# A nanobody against a DUF7660 domain, swap by swap

The target is a DUF7660 domain-containing protein from Bacteroidaceae, and the binder is a nanobody. Residues are numbered sequentially along each chain.

Target sequence: MTMDCISKRIEEISSKKAFLAFLDELNSSFLKNSEEWENRTIDEFLNAMQSWIEDYSSSEFNDIDWGKVDYSLLARILYMGKIYE

Starting nanobody, the first reference: QVQLVESGGGLVRTGGSLRLSCAASGSTEGLGSMKWYRQAPGLQREWIATISRKGTVRYASSVEGRFTGSRENEETVYLYLNNLEPEDTAVYYCEVFPQFSLETYWGQGTQVTVSS

Folding the sequences together gives this model.
Amino acid sequence: MTMDCISKRIEEISSKKAFLAFLDELNSSFLKNSEEWENRTIDEFLNAMQSWIEDYSSSEFNDIDWGKVDYSLLARILYMGKIYE
Amino acid sequence: QVQLVESGGGLVRTGGSLRLSCAASGSTEGLGSMKWYRQAPGLQREWIATISRKGTVRYASSVEGRFTGSRENEETVYLYLNNLEPEDTAVYYCEVFPQFSLETYWGQGTQVTVSS
Repeated sequence: MTMDCISKRIEEISSKKAFLAFLDELNSSFLKNSEEWENRTIDEFLNAMQSWIEDYSSSEFNDIDWGKVDYSLLARILYMGKIYE
Repeated sequence: QVQLVESGGGLVRTGGSLRLSCAASGSTEGLGSMKWYRQAPGLQREWIATISRKGTVRYASSVEGRFTGSRENEETVYLYLNNLEPEDTAVYYCEVFPQFSLETYWGQGTQVTVSS
């Protein structure tokens, strides 16, 4: 049973309004549940974003056009800052 | 596609112990951390522990010192529940977030019931 819908919502983020709502949710997640986060300091969060970008873009799973940055990609990168290890 | 199956739940008395297992199958290459959650009736899901790919474990403060997680391999983790109390009664779930996917996978859960 799949109980997490965050990936579906990230792919649907196509406006400034939707992106700001995502940021609010991400910030609220940290304020309420920071113990759950893999990366809980600014340096850990930034390193996770960087590492995921490098690893994913060079992997066989890469389906992203890294020449085009949109709200969905920005949201995905931020989410990986929370969970990527 | 990843399928997770939790097992090891049951009925135990206060002060008892259980070992929960979570096994992943299917497309299990590139699995990341495996996590334990629990949900008591009428309450929100509660994060319990995260077991990294290398077997490092982080615990929620509510269970630290009583619960112990371990990782047998990339597909299998355990959660040892010690000194159980009635408030530990819940369905226990595991979750995995594959490293290169936005999808997460959950098991169907295993019931833990702690009686007085």

Everything below is computed, not measured: the structures are predictions, and each effect on binding is judged from how good the predicted interface looks.

## CDR3 and the edge of CDR2

The first mutant carries Phe97→Ile + Tyr105→Phe, both in CDR3. In the reference, Phe97 packs against the target's Tyr79, Met80 and Ile83, while Tyr105 has no steady target contact. After Phe97→Ile + Tyr105→Phe, the binder is predicted to bind as before, and the reference stays. Ile97 keeps only Ile83, and Phe105 lightly grazes the target's Thr2. Leu102 of the binder gains contact with Tyr79, which may offset some of the loss.

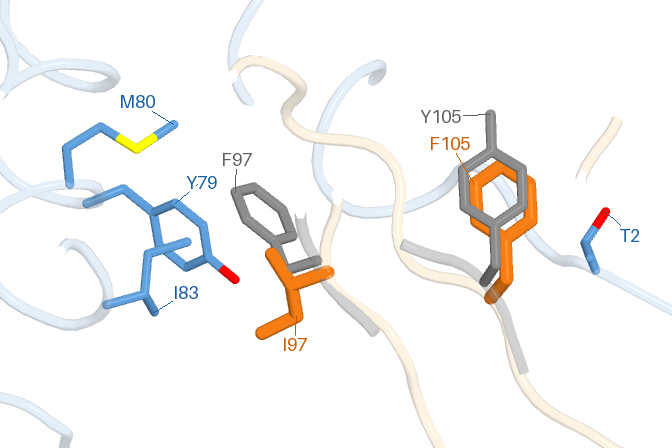
Phe97→Ile and Tyr105→Phe, with old side chains gray, new ones orange, and the target's Thr2, Tyr79, Met80 and Ile83 blue. Throughout, dashed lines are the polar contacts of just the one model drawn; a bond that most other predictions lack is treated as absent in the text.

Next comes Thr50→Ile + Phe100→Ile. Thr50, in CDR2, makes slight contact with the target's Glu38. Phe100, in CDR3, packs against the target's Asp55, Tyr56 and Phe61. The predicted binding call for this pair is weakened relative to the reference, which is kept. Neither new side chain is placed reliably. A plausible reason is that isoleucine lacks the flat aromatic ring that Phe100 offers Tyr56 and Phe61, but the two swaps aren't separated.

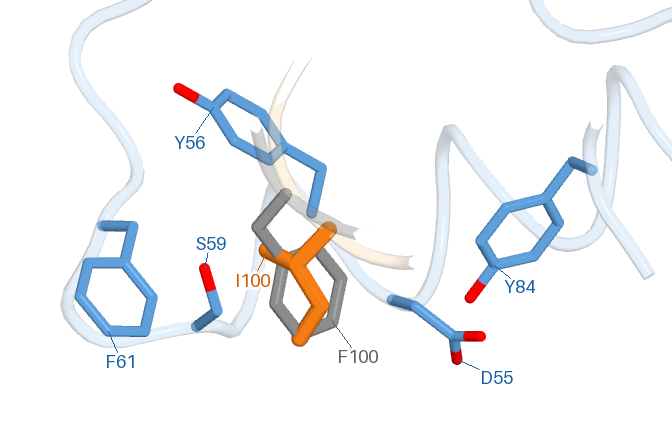
Phe100→Ile beside the target's Asp55, Tyr56, Ser59, Phe61 and Tyr84.

The next mutant pairs Phe100→Met with Leu102→Glu. Phe100 has the aromatic contacts just described. Leu102, also in CDR3, packs on the target's Ile10, Arg76 and Met80, and its backbone hydrogen-bonds to Ser7. Per the model, Phe100→Met + Leu102→Glu probably lowers affinity for the target, so the reference is unchanged. Neither replacement settles into a dependable position. Glutamate probably suits the greasy surface of Ile10 and Met80 poorly, though Met100 may share the blame.

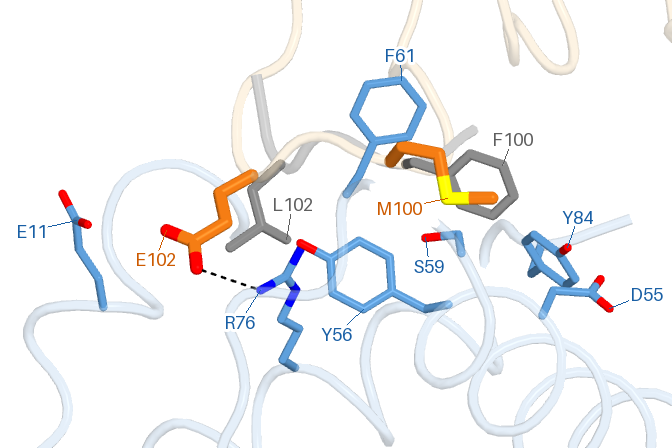
Phe100→Met and Leu102→Glu near the target's Glu11, Asp55, Tyr56, Phe61 and Arg76.

## CDR1 and CDR2 beside the target's acidic residues

Lys35→Phe + Arg58→Tyr alters two basic residues. Lys35, in CDR1, forms a salt bridge with the target's Glu38. Arg58, in CDR2, does the same, hydrogen-bonds to the backbone of Glu35, Glu36 and Trp37, and packs on Arg40 despite the like charge. After Lys35→Phe + Arg58→Tyr, the binder is predicted to bind more loosely, and the reference holds. The model can't fix either new side chain with confidence. Both swaps remove a positive charge facing acidic residues, a likely cost, with no telling which matters more.

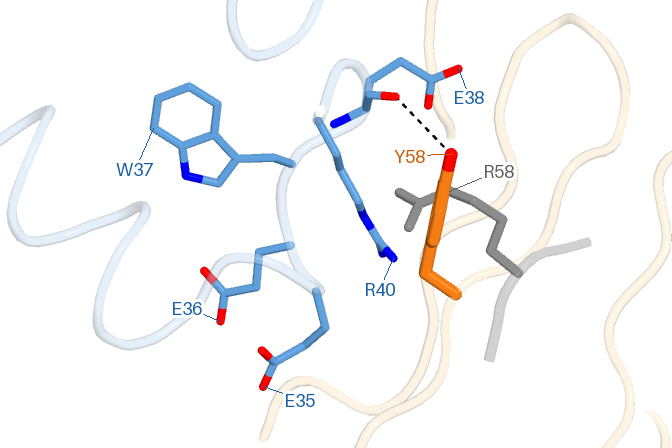
Arg58→Tyr among the target's Glu35, Glu36, Trp37, Glu38 and Arg40.

In CDR1, the mutant Gly32→Glu + Ser33→Thr changes neighbors. Gly32 only brushes the target's Glu85, whereas Ser33 hydrogen-bonds to it through both backbone and side chain. The binding call here is unchanged relative to the reference, as far as the prediction goes, and neither swap is adopted. Thr33 still hydrogen-bonds to Glu85, and Glu32 finds no steady partner. Threonine retains serine's hydroxyl, which probably helps it substitute. Some CDR3 contacts are lost, yet Leu102 gains Tyr79.

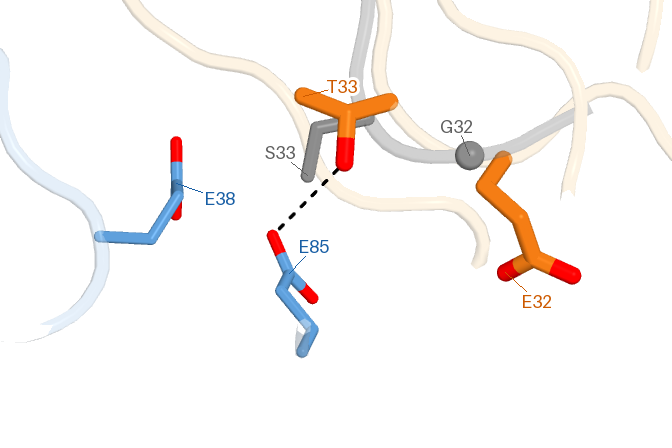
Gly32→Glu and Ser33→Thr beside the target's Glu38 and Glu85.

## Along CDR3, with Arg58 alongside

Phe100→Tyr is a single swap, adding a hydroxyl to the ring that packs on the target's Asp55, Tyr56 and Phe61. Per the model, Phe100→Tyr probably does not alter affinity for the target, and the reference keeps its phenylalanine. The new side chain isn't confidently placed, so the contacts can't explain the result. Retaining an aromatic ring may be why so little changes.

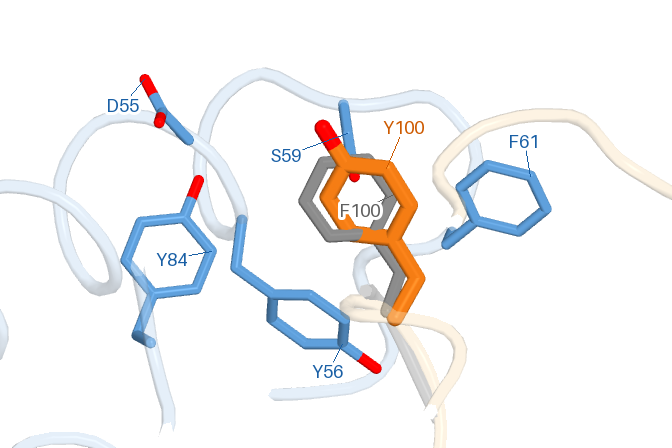
Phe100→Tyr near the target's Asp55, Tyr56, Ser59, Phe61 and Tyr84.

Phe97→Val + Ser101→Pro comes next. Phe97 packs on the target's Tyr79, Met80 and Ile83, and Ser101, also in CDR3, lies lightly against Met80. After Phe97→Val + Ser101→Pro, the binder is predicted to bind as before, and the reference carries on. Val97 does no more than graze Ile83, while Pro101 packs on the target's Phe61. That new nonpolar contact may compensate for what the smaller side chain gives up.

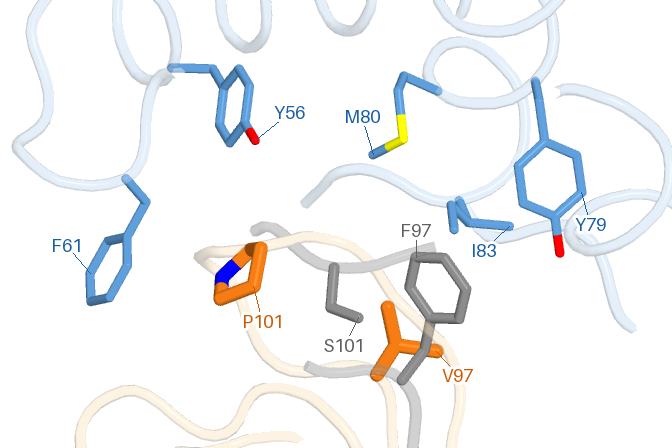
Phe97→Val and Ser101→Pro with the target's Tyr56, Phe61, Tyr79, Met80 and Ile83.

Arg58→Lys + Ser101→Gln keeps the positive charge in CDR2. Arg58 holds its salt bridge to the target's Glu38 and its hydrogen bonds to the backbone of Glu35, Glu36 and Trp37; Ser101 is in slight contact with Met80. The predicted call for this mutant is weakened relative to the reference, which remains in place. Neither new side chain has a trustworthy position. Lysine has fewer hydrogen-bonding groups than arginine, so charge alone may not suffice, but Gln101 could also contribute.

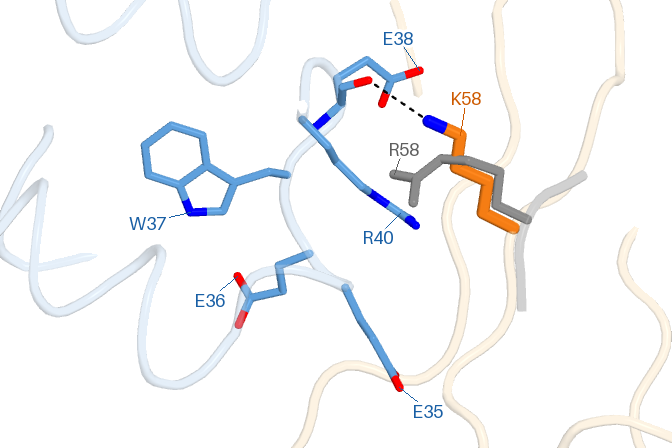
Arg58→Lys among the target's Glu35, Glu36, Trp37, Glu38 and Arg40.

Leu102→Phe stands alone. Leu102 packs on the target's Ile10, Arg76 and Met80, with a backbone hydrogen bond to Ser7. Per the model, Leu102→Phe probably does not alter affinity for the target, and leucine stays in the reference. Phe102 still packs on Ile10 and Arg76, but the contacts with Met80 and Ser7 go. The larger nonpolar surface probably makes up for some of that.

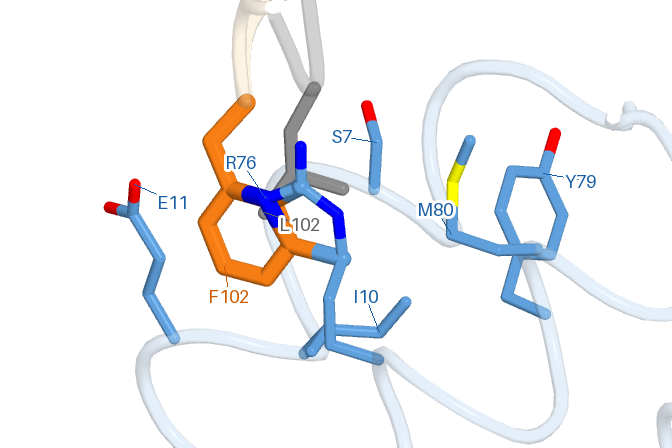
Leu102→Phe near the target's Ser7, Ile10, Glu11, Arg76, Tyr79 and Met80.

## CDR2, CDR1 and the far end of CDR3

In Thr50→Arg + Thr104→His, CDR2's Thr50 starts with slight contact to the target's Glu38, and CDR3's Thr104 with equally light contact to Thr2 and Asp4. After Thr50→Arg + Thr104→His, the binder is predicted to bind more tightly, and this mutant becomes the reference. Arg50 forms a salt bridge with Glu38, and His104 hydrogen-bonds to the target's Tyr79. Arg58 shifts its hydrogen bonding from the backbone of Glu35 and Glu36 to that of Glu38. Opposite charges probably favor Arg50, but the gain belongs to the pair.

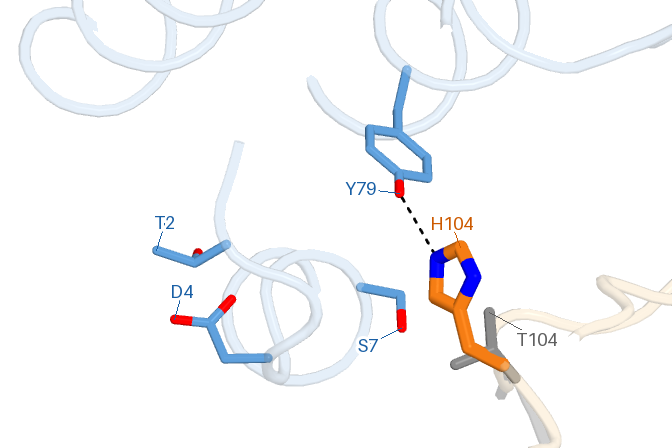
Thr104→His near the target's Thr2, Asp4, Ser7 and Tyr79.

Gly30→His + Pro98→Asn follows, in CDR1 and CDR3. Neither original residue has a steady target contact. The binding call is weakened relative to the reference by the model's estimate, so both originals stay. His30 packs on the target's Phe61 and Asn98 touches nothing steadily. Elsewhere, several binder residues gain contacts with Glu35 and Glu85, but Tyr37 loses its hold on Glu36. That loss may matter; the contacts as a whole don't settle it.

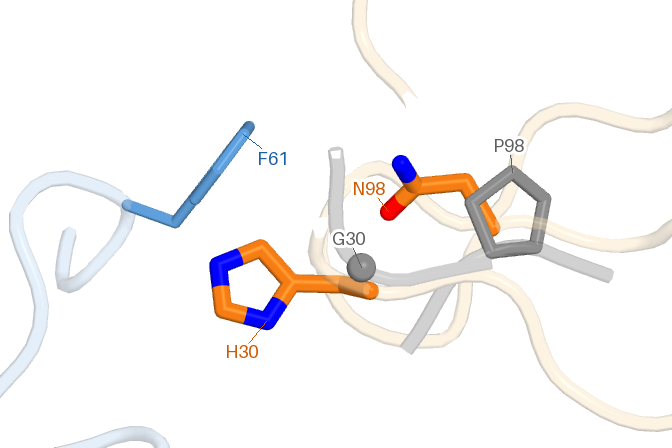
Gly30→His and Pro98→Asn, with the target's Phe61.

Ser52→Asn + Leu102→Phe changes CDR2 and CDR3. Ser52 makes slight contact with the target's Glu85; Leu102 now packs on Ser7 and Arg76 and keeps its backbone hydrogen bond to Ser7. Per the model, Ser52→Asn + Leu102→Phe probably boosts affinity for the target, and the pair enters the reference. Phe102 reaches across Ile6, Ser7, Ile10, Arg76, Tyr79 and Met80, while Asn52 contacts Glu85 no more firmly than serine did. Wider nonpolar packing is the likely reason, although Leu102→Phe alone was predicted to be neutral in the earlier background and Asn52 isn't isolated.

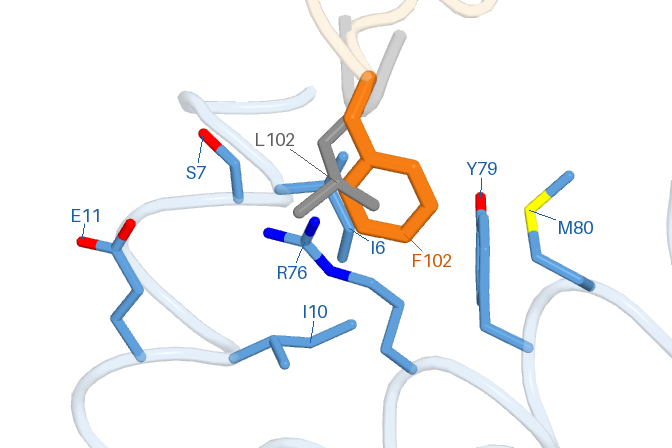
Leu102→Phe with the target's Ile6, Ser7, Ile10, Glu11, Arg76, Tyr79 and Met80.

## The middle of CDR3 and its neighbors

Gln99→Arg is a single swap in CDR3, where Gln99 packs on the target's Tyr84. After Gln99→Arg, the binder is again predicted to bind more tightly, and Arg99 joins the reference. It keeps the packing on Tyr84, adds a hydrogen bond to it, and forms a salt bridge with the target's Asp55. The positive charge opposite an aspartate is the probable source of the gain, which here can be assigned to one residue.

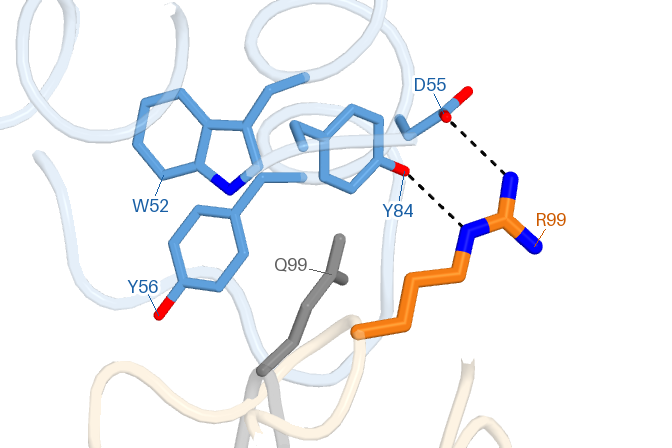
Gln99→Arg near the target's Trp52, Asp55, Tyr56 and Tyr84.

Phe100→Tyr + Glu103→Gln revisits position 100. Phe100 now packs on the target's Asp55, Tyr56, Ser59 and Phe61; Glu103, also in CDR3, packs on Cys5 and hydrogen-bonds to Ser7. The model's binding call is weakened relative to the reference, and neither swap is kept. Tyr100 retains only Phe61, and Gln103 has no steady contact. The lost contacts at both positions may add up, but the pair can't be split.

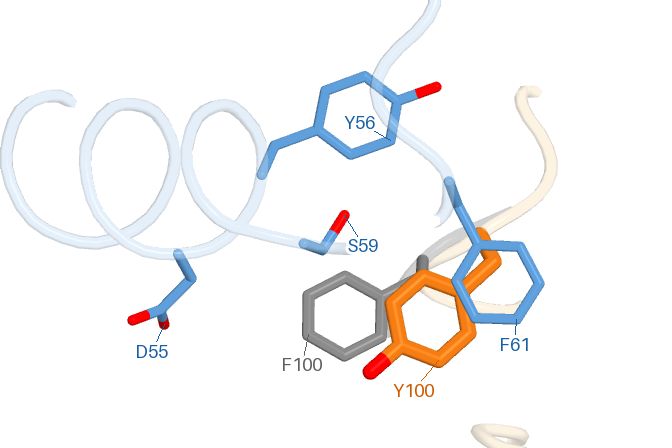
Phe100→Tyr beside the target's Asp55, Tyr56, Ser59 and Phe61.

Gly32→Ser + Phe100→Ser puts serine in CDR1 and CDR3. Gly32 brushes the target's Glu85, and Phe100 has the same packing as before. Per the model, Gly32→Ser + Phe100→Ser probably lowers affinity for the target, and the reference stands. The whole pose shifts. Ser32 hydrogen-bonds to Glu85 and packs on it, yet Ser100 scarcely meets Phe61. Serine is too small and polar to replace the ring, a likely part of the cost.

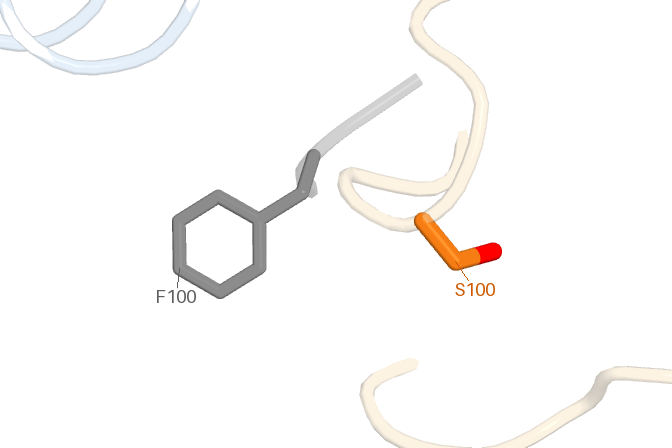
Phe100→Ser, with the old binder laid onto the new pose and no target residue close enough to be drawn.

Arg50→Thr + Glu103→Lys removes the CDR2 arginine, with its salt bridge to the target's Glu38, and reverses the charge at CDR3's Glu103, which contacts Cys5 and Ser7. After Arg50→Thr + Glu103→Lys, the binder is predicted to bind as before, so the reference doesn't change. Thr50 and Lys103 make only light contact, with Glu38 and Ser7 respectively. Lys35 takes up a salt bridge with Glu38, which may cover for the missing arginine.

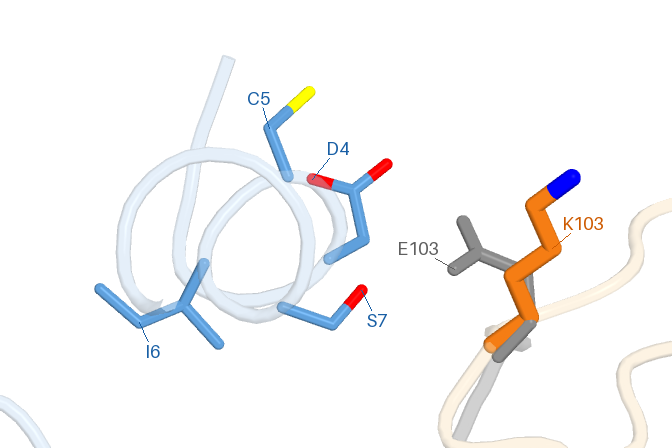
Glu103→Lys near the target's Asp4, Cys5, Ile6 and Ser7.

Phe97→Leu + Arg99→Lys stays within CDR3. Phe97 packs on the target's Tyr79, Met80 and Ile83; Arg99 bridges to Asp55 and both packs on and hydrogen-bonds to Tyr84. The predicted binding call is weakened relative to the reference, which is retained. Leu97 keeps only Ile83, and Lys99 grazes Tyr84 without forming a salt bridge. Losing the Asp55 pairing is a likely factor, though Leu97 changes too.

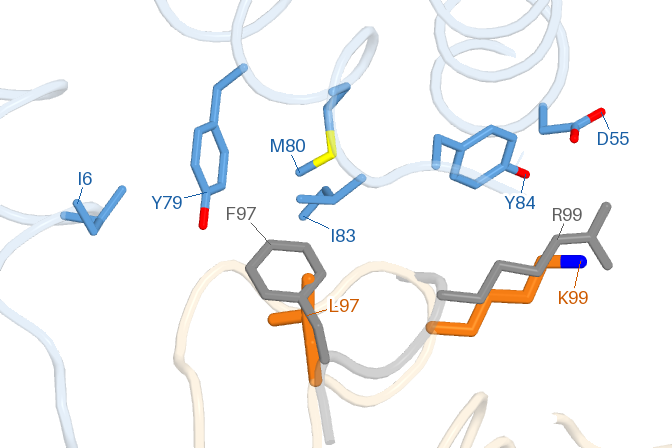
Phe97→Leu and Arg99→Lys with the target's Ile6, Asp55, Tyr79, Met80, Ile83 and Tyr84.

Phe100→Ile + Phe102→Trp alters two CDR3 aromatics. Phe100 packs on the target's Asp55, Tyr56, Ser59 and Phe61, and Phe102 on Ile6, Ser7, Ile10, Arg76, Tyr79 and Met80. Per the model, Phe100→Ile + Phe102→Trp probably lowers affinity for the target by a large margin, and both phenylalanines remain. Ile100 packs only on Tyr56, with a backbone hydrogen bond to Trp52. Trp102 keeps most of its packing and adds a hydrogen bond to Glu11, so local contacts don't explain the size of the drop. The bulkier tryptophan may disturb its surroundings: Tyr37 loses its packing on Glu36.

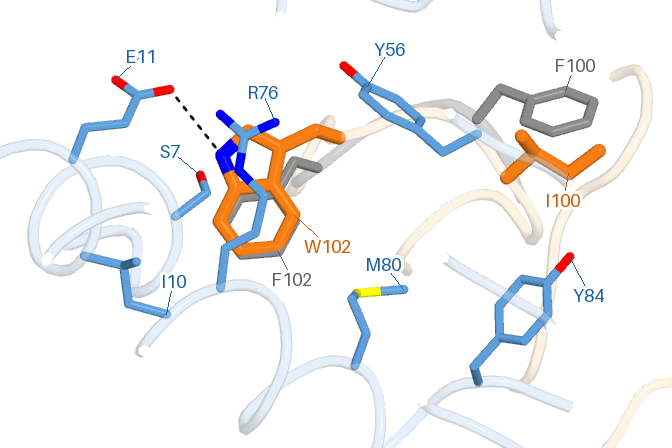
Phe100→Ile and Phe102→Trp near the target's Ser7, Ile10, Glu11, Tyr56, Arg76, Met80 and Tyr84.

## What this target wants from a binder

The best design overall is the reference reached with Gln99→Arg, which also carries Thr50→Arg, Ser52→Asn, Leu102→Phe and Thr104→His. It is predicted to bind far better than the start, with moderate confidence in its interface.

Final nanobody: QVQLVESGGGLVRTGGSLRLSCAASGSTEGLGSMKWYRQAPGLQREWIARINRKGTVRYASSVEGRFTGSRENEETVYLYLNNLEPEDTAVYYCEVFPRFSFEHYWGQGTQVTVSS

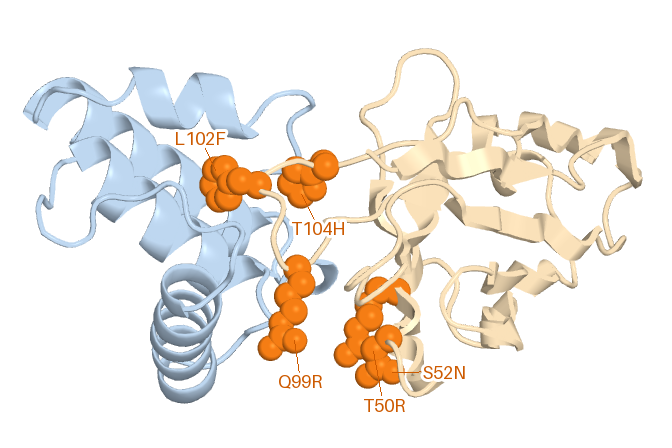
The whole final complex, with the target pale blue, the binder pale orange, and the side chains that differ from the start shown as orange spheres.

The predictions favor a CDR3 that brings nonpolar bulk and one well-placed positive charge. Position 100 wants phenylalanine against the target's Tyr56 and Phe61: tyrosine is neutral alone but sits in one weakened pair, while isoleucine, methionine and serine appear only in weakened pairs. Position 102 favors phenylalanine over the target's helical surface around Ile10 and Met80, depending on background; glutamate and tryptophan both occur in weaker pairs. Position 97 tolerates isoleucine or valine in neutral pairs, so its exact shape seems less critical, though leucine appears in a weaker one.

Arginine at 99, facing the target's Asp55 and Tyr84, has the clearest support, since it was tested alone. In CDR2, Arg58 suits the acidic stretch from Glu35 to Glu38, and lysine and tyrosine there both come with predicted losses, though never alone. Arg50 fits the same chemistry but looks replaceable, and His104 is supported only as its partner.

What to avoid, on these predictions, is losing the ring at 100, putting acid at 102, or giving up the arginines at 58 and 99. Because most of these warnings rest on paired swaps, single swaps would be the way to firm them up.